Stepwise changes to a minibinder against a corrinoid adenosyltransferase

The target was the corrinoid adenosyltransferase of an Elusimicrobiota bacterium.

Target sequence: MKTRLGKGDDGTTRLADGTRVRKSDPRVAACGELDELNCRLGAARAALPRRLRGLSRSLLRIQTELFEIGGRKPPPGRFVRALELELRAMQTALPSLEGFVLPGGRRASVELHLARSACRRAERAAAALSRPAPGALPYLNRLSDWLFAAARRAS

Starting binder sequence: MSERSREYAEFAADVVESGKFTDADAEKLMAMLERARAAASSSDERDEILEALFDAVNEMTSAEDDDDDQ

Backbone model:
């Protein structure tokens, strides 16, 4: 005689707030994409050279902010403000683009391009929700630009 | 640019003490960056300025005041 032991074997799971939903729920997809994005940021941090300590610290901050968004806590306006300030600061330090950028080169830059790709997927998954957490979409949209600039800084 | 790094740190401390990181604070810090970059004579100096800005931003985002709606 076999007994059923696994949680989720009936096609359901729990969201971060404890709500039980079907695995097909778009909120499960959005949470999964945010989790992958966070993992990609961790990989990028692991690859960053010591000279980019500020960027590493900001990635750790962003990982914390994403964890709160995954818990459906609305990001306060200062989160986007910090991303915008850092983005502008990096853009003033970067040369003007004379053409398109191909992902490649140094490991940290490659990881940041991968994180940007995951960020864009997370944004689409969040946009598909009928009630995304307030402020989550502007945050993810700005973070995508931030990651592109960071990938260029790390190249 | 240790003098520039000190200036950013002092700015961040004032923002944290005030309990709020506003759009006006962001614009002031951006103006400080632009002045420091104009005065910088090497790429090493420019990198240090940017690192100091990242430090300041990360300190200011740790403020515990209420959310600033846009």
């Amino acid at each position: 005689m076999k007994t059923r032991l696994g949680k989720g074997d009936d096609g359901t799971t729990r969201l971060a707030d404890g709500t039980r939903v079907r695995k097909s729920d778009p909120r499960v997809a959005a949470c999964g994409e945010l989790d992958e994005l966070n993992c990609r940021l961790g990989a990028a941090r692991a690859a960053l050279p010591r000279r980019l300590r500020g960027l590493s610290r900001s990635l750790l901050r962003i990982q914390t902010e994403l964890f709160e968004i995954g818990g459906r806590k609305p990001p306060p306006g200062r989160f986007v403000r910090a991303l915008e300030l850092e983005l502008r600061a990096m853009q003033t330090a970067l040369p003007s683009l004379e053409g398109f950028v191909l992902p490649g080169g140094r490991r940290a830059s490659v990881e940041l391009h991968l994180a940007r790709s995951a960020c864009r997927r997370a944004e689409r998954a969040a946009a598909a929700l009928s009630r995304p957490a307030p402020g989550a979409l502007p945050y993810l949209n700005r973070l995508s630009d931030w990651l592109f600039a960071a990938a260029r800084r790390a190249s | 640019m240790s003098e520039r790094s000190r200036e950013y740190a002092e700015f961040a401390a004032d923002v944290v003490e005030s309990g709020k990181f506003t759009d006006a604070d962001a614009e002031k810090l951006m103006a400080m960056l632009e002045r420091a970059r104009a005065a910088a004579s090497s790429s090493d100096e420019r990198d240090e300025i940017l690192e100091a800005l990242f430090d300041a931003v990360n300190e200011m985002t740790s403020a515990e005041d209420d959310d600033d709606d846009q």

All structures and outcomes described here were predicted by computation, and none was measured in the laboratory.

The first design changed binder L33→I in helix 2, where the leucine lay against target A89. It ranked lower than the starting design, which remained the incumbent. Isoleucine kept that contact, so the contacts did not explain the drop, although branching near the backbone generally suits a helix less well.

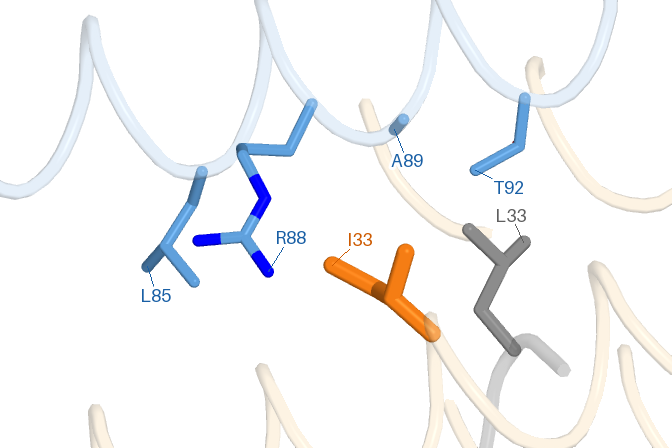
L33→I beside target A89, with the old side chain gray, the new one orange and target residues blue. Each close-up shows one of several predicted models, with close polar atoms joined by dashes; the text counts only contacts that most of the models share.

The next design combined F21→Q and T22→Q in the loop before helix 2. F21 had rested on target R81 and A82 and hydrogen-bonded to R81 through its backbone, while T22 only grazed R81. The pair ranked far lower. Neither glutamine held a steady contact, and binder D23 and A26 also lost R81, suggesting that this whole edge had loosened.

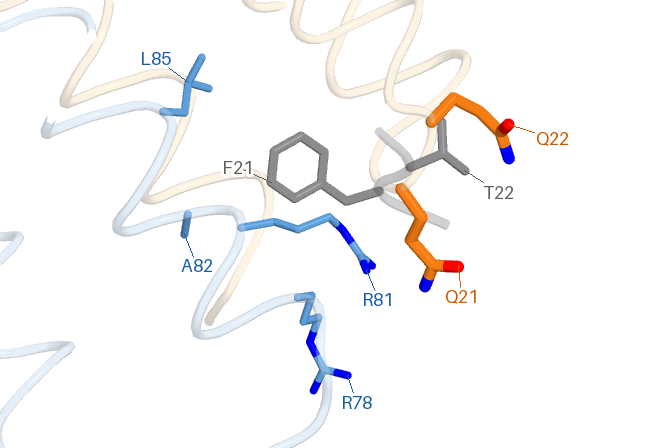
F21→Q and T22→Q near target R81 and A82.

A26→V in helix 2 was paired with L53→F in helix 3, replacing residues that touched target R81 and A89, respectively. By the model, binding became far less likely. Both new side chains met target L85, as did binder F21, while binder L29 and V57 lost it. The added bulk may have crowded out the original packing.

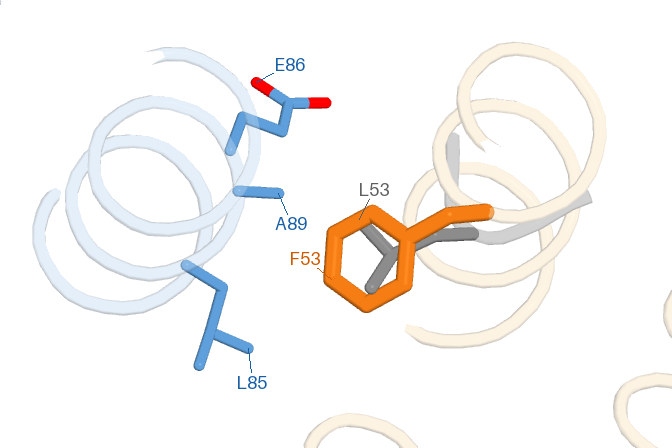
L53→F near target L85, E86 and A89.

Another design joined A26→F with E51→D in helix 3. A26 had touched target R81, and binder E51 had contacted target L52, hydrogen-bonded to the G54 backbone and formed a salt bridge with R153. This design ranked lower. The shorter aspartate kept only the bridge. F26 met target E84 and L85, while binder F21 lost its packing and E27 its bridge to target R88. Either change could have been responsible.

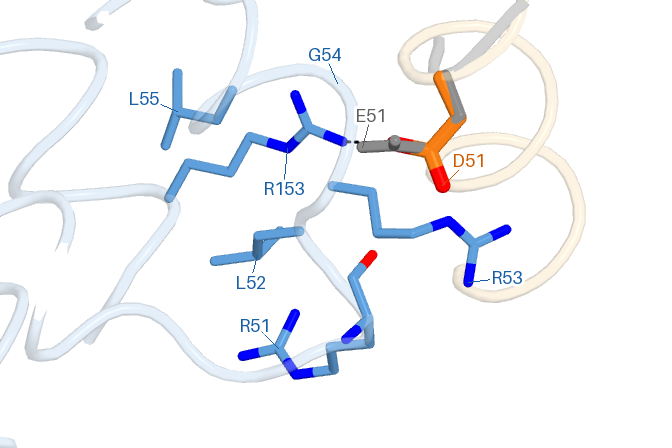
E51→D among target L52, G54 and R153.

E27→N neutralized the helix 2 residue that formed a salt bridge with target R88. The ranking was essentially unchanged, and the incumbent stayed. Asparagine scarcely reached R88, while binder D65 gained a bridge to target R78. The original pair was perhaps dispensable, or offset by the new one.

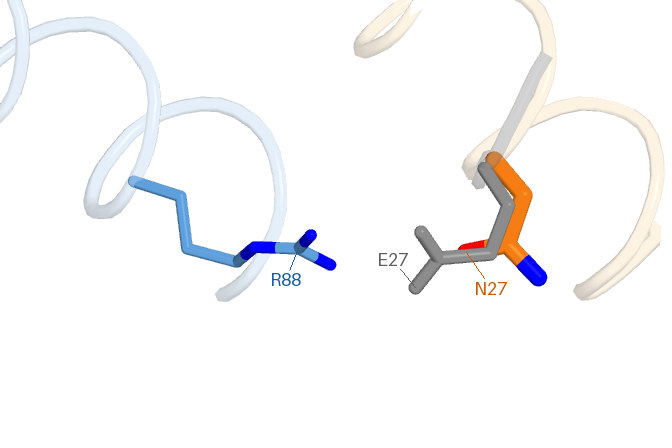
E27→N opposite target R88.

F21→M replaced the loop ring that sat on target R81 and A82. The model judged binding about equally likely, and the change was not kept. Methionine settled on target L85 instead, while binder A26 and L29 lost their contacts. A flexible hydrophobic chain apparently found a comparable alternative arrangement.

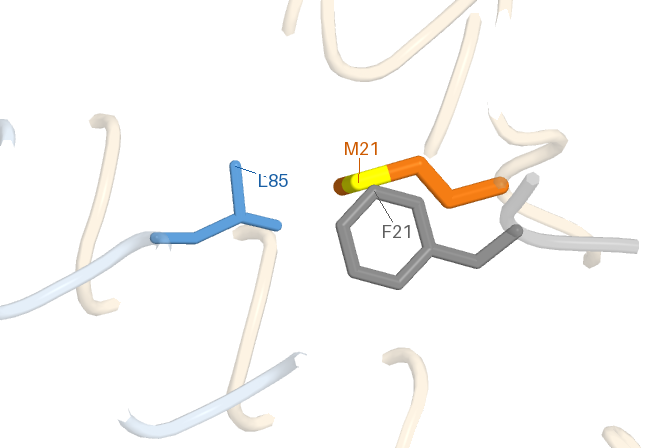
F21→M near target L85, with the old binder laid onto the new pose.

In the binder's acidic tail, D68→Q altered a residue that only brushed target G77. The design ranked lower. Glutamine made no steady contact, leaving no clear explanation, though less negative charge might matter near so many target arginines.

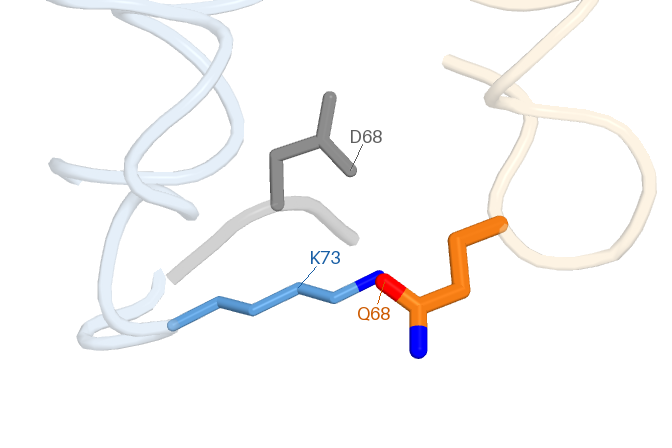
D68→Q and target K73, with the old binder laid onto the new pose.

F54→L shrank a helix 3 side chain that lay across target G54, L55, S58, E86 and M90. It ranked level with the incumbent and was not adopted. Leucine retained G54 and E86, and binder L50 picked up M90, which may have made up for the missing ring.

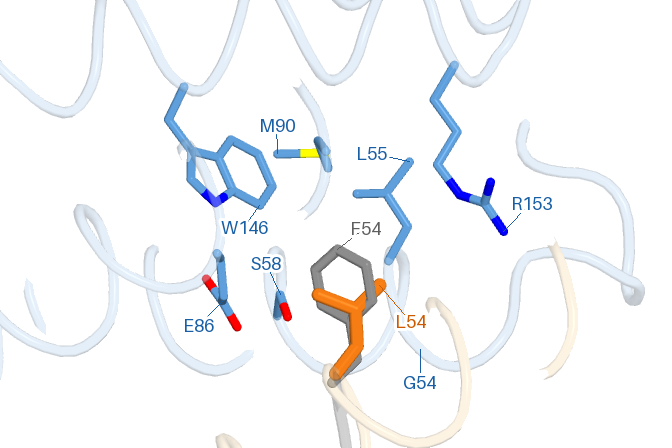
F54→L among target G54, L55, S58, E86 and M90.

F21→Y added a hydroxyl to the ring over target R81 and A82. The result was less likely to bind, by the model. Tyrosine still lay on R81 but lost A82 and the backbone hydrogen bond, and binder A26 lost R81. The polar tip possibly unseated the ring, a cost that new helix 3 contacts with target E86 and M90 did not repay.

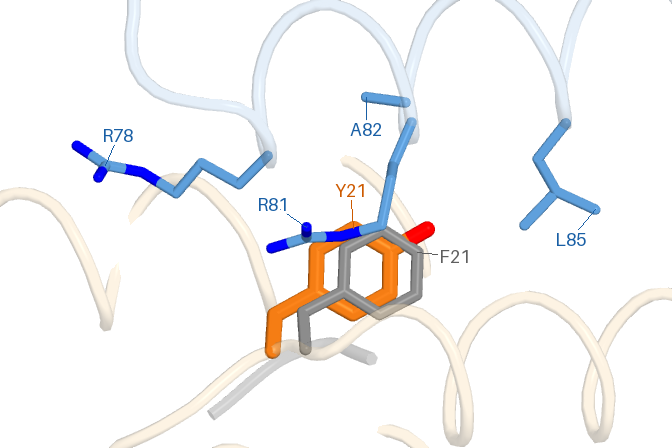
F21→Y beside target R81 and A82.

D67→Y replaced a tail aspartate in marginal contact with target R78. The ranking hardly moved, and the incumbent was retained. Tyrosine found no steady partner, although binder L50 gained target M90. Evidently not every tail charge was needed.

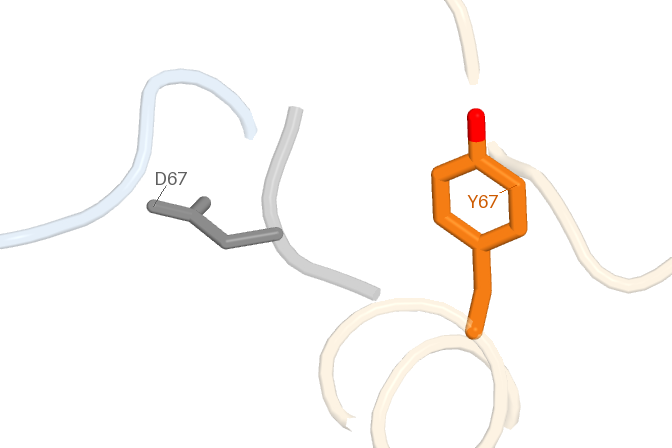
D67→Y, with the old binder laid onto the new pose and no target residue close enough to draw.

F21→I was then combined with D23→R in helix 2. F21 had covered target R81 and A82, and D23 had formed a salt bridge with R81. The combination ranked far lower. Isoleucine only skimmed target L85, arginine had no steady contact, and binder A26, E27 and T61 lost theirs. Despite new hydrogen bonds from binder D47 and E51, the interface seemed to have loosened, for which neither change alone could be blamed.

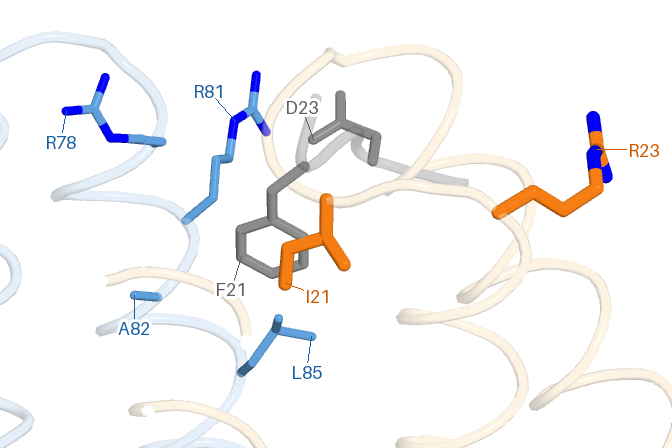
F21→I and D23→R near target R81, A82 and L85.

L33→Y put an aromatic residue in place of the helix 2 leucine on target A89. This design ranked higher and became the incumbent. Tyrosine kept A89, hydrogen-bonded to its backbone and extended onto target T92. A small alanine leaves nearby backbone accessible, which probably suited a long ring tipped with a hydroxyl, where leucine and isoleucine offered only nonpolar contact.

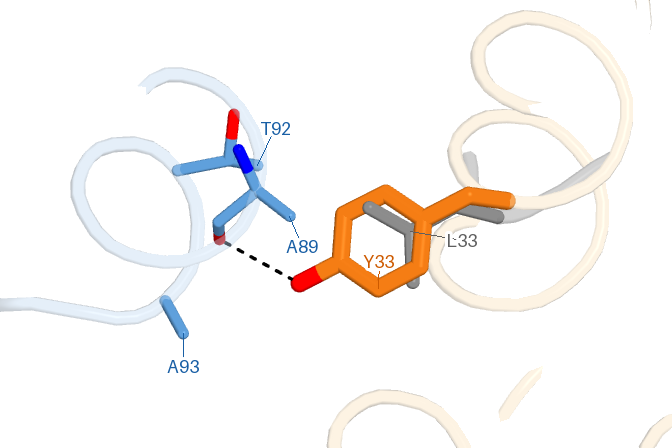
L33→Y against target A89, T92 and A93.

On this Y33 background, R37→K changed the helix 2 arginine resting on target A93. Predicted binding was about as likely as before, so arginine stayed. Lysine traded that packing for a hydrogen bond to the target T92 backbone, suggesting that either long, basic side chain could serve.

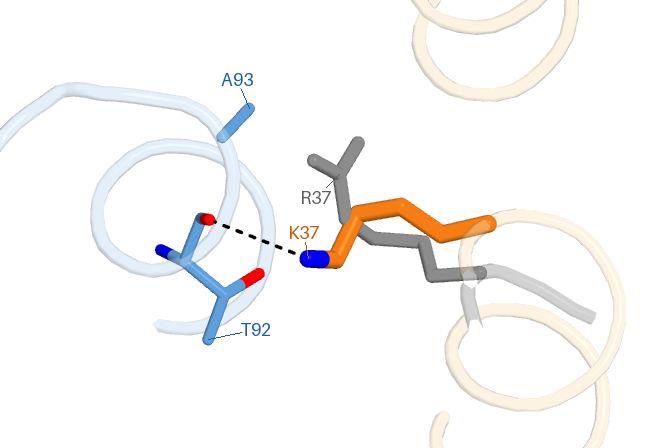
R37→K near target T92 and A93.

D23→R was next paired with A63→V in the loop after helix 3. D23 had lain against target R81 in a salt bridge, whereas A63 had no steady contact. The model rated this design more likely to bind, and both changes entered the incumbent. V63 formed a backbone hydrogen bond to target R78, possibly steadying the loop. R23 placed a positive charge near R81, normally an unfavorable arrangement, and this design alone could not apportion the gain.

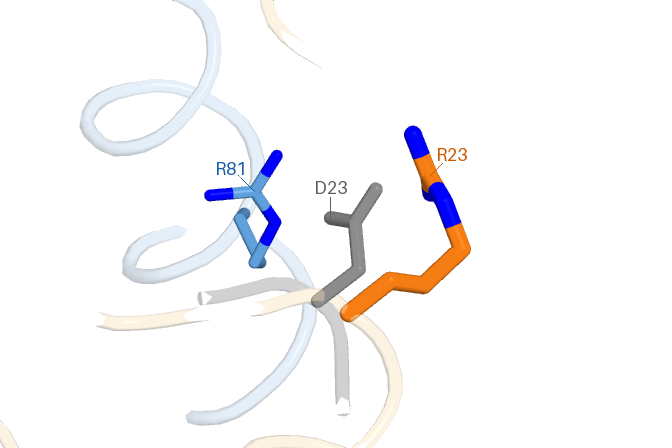
D23→R beside target R81.

F54→W enlarged the helix 3 ring lying on target G54, L55, S58, E86 and M90. It ranked below the incumbent. Tryptophan hydrogen-bonded to S58 and E86 and reached target R153, but binder L53 lost target A89. Since the smaller leucine had been tolerated, the larger ring may have wedged the helix out of position.

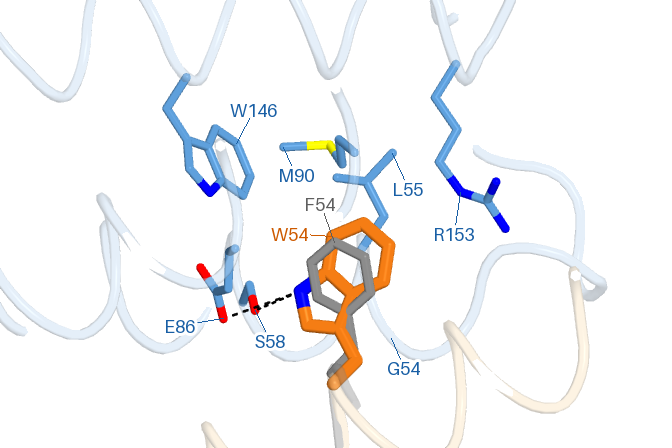
F54→W among target S58, E86, M90 and R153.

R23→D, made with V63 in place, reverted the binder arginine that sat close to target R81. By the model, the reversion was less likely to bind, so R23 stayed. Aspartate restored the salt bridge, and the contacts therefore did not explain the result. The comparison nevertheless showed that arginine itself was favored in this background.

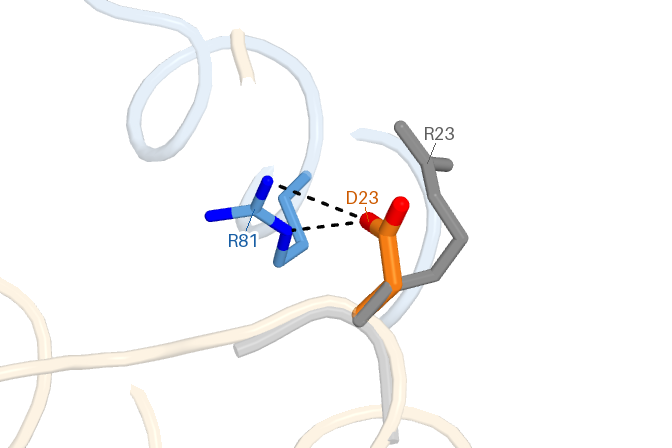
R23→D beside target R81.

E64→I and D65→E altered neighboring tail residues that each lightly touched target R78. The design ranked far lower. Neither replacement held a steady contact. Losing an acid near R78 or disturbing the loop beside binder V63 might have contributed, but such faint contacts hardly accounted for so large a drop.

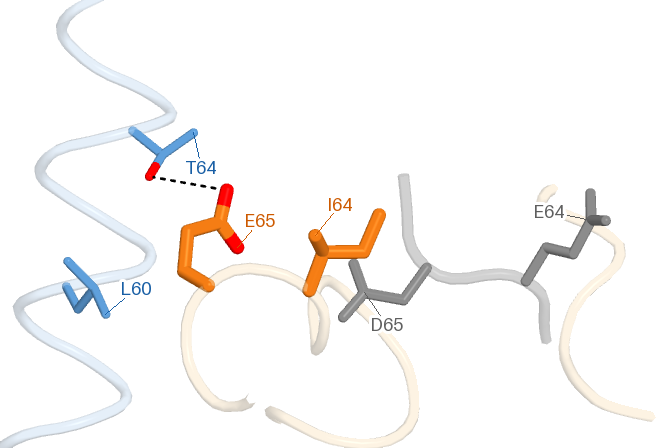
E64→I and D65→E with target L60 and T64, the old binder laid onto the new pose.

L53→I changed the helix 3 leucine that lay on target A89. It ranked about even with the incumbent and was not carried forward. Isoleucine only grazed target L85 and A89, implying that close contact here was not essential.

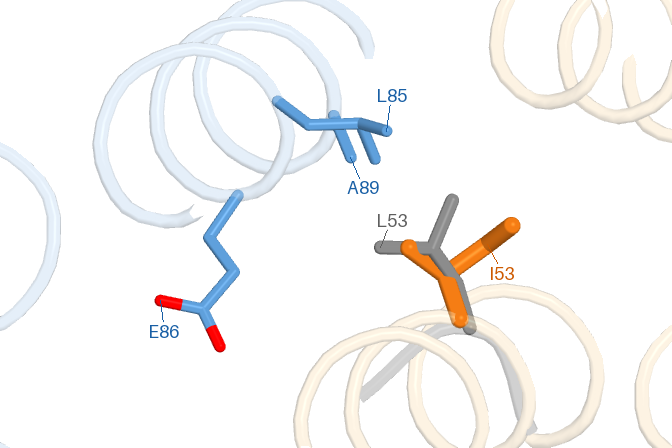
L53→I near target L85 and A89.

N58→G removed a helix 3 side chain that leaned on target R57 and hydrogen-bonded to target S58 and R61. The predicted likelihood of binding was much the same, and asparagine was kept. Glycine made only a faint contact with R61. Those hydrogen bonds probably contributed little, as is common when water competes for the same groups.

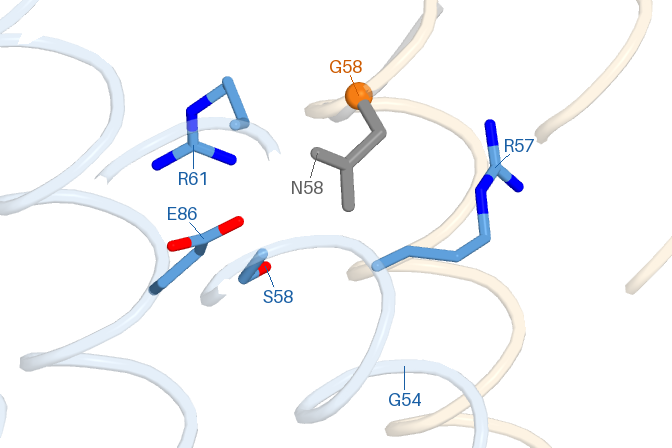
N58→G opposite target R57, S58 and R61.

The best design overall carried L33→Y, D23→R and A63→V. It ranked far higher than the start, and its interface was predicted with confidence.

Final binder sequence: MSERSREYAEFAADVVESGKFTRADAEKLMAMYERARAAASSSDERDEILEALFDAVNEMTSVEDDDDDQ

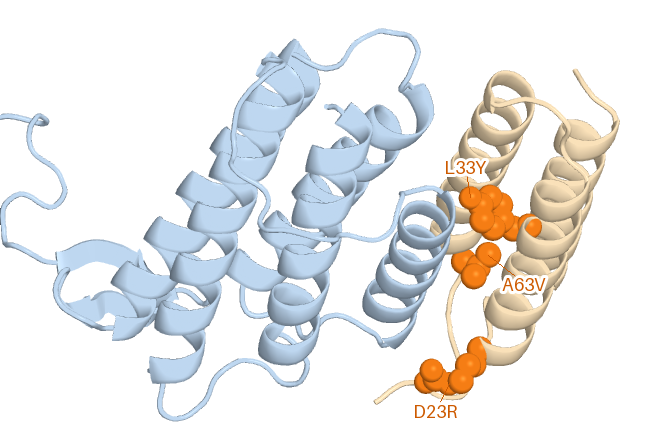
The final complex, with the target pale blue, the binder pale orange and side chains differing from the start as orange spheres.

The predictions favored a binder that covered the target helix running from R81 to A93 with well-fitted, mostly hydrophobic side chains. Binder L29, M30, L50, L53 and V57 lay around target L85 and A89, although most were never varied. The clearest gain came from tyrosine at binder position 33, which combined packing with a hydrogen bond to the target backbone. Position 21 suited phenylalanine or methionine, position 54 phenylalanine or leucine, and position 53 leucine or isoleucine. Position 26 remained alanine, as larger residues appeared only in lower-ranking pairs.

Around this core, binder D47 and E51 paired with target R153, D55 and E59 with target R57, and E27 with target R88, while the backbones of binder T61 and V63 engaged target R78. Charge pairing was an imperfect guide, however, because E27 was replaceable and arginine outranked aspartate at position 23 alongside V63. The predictions argued against isoleucine at position 33, tyrosine at 21, tryptophan at 54, and the paired changes that pulled the position 21 loop off target R81. They also favored leaving the tail acids at 64, 65 and 68 alone, despite their slight contact with the target.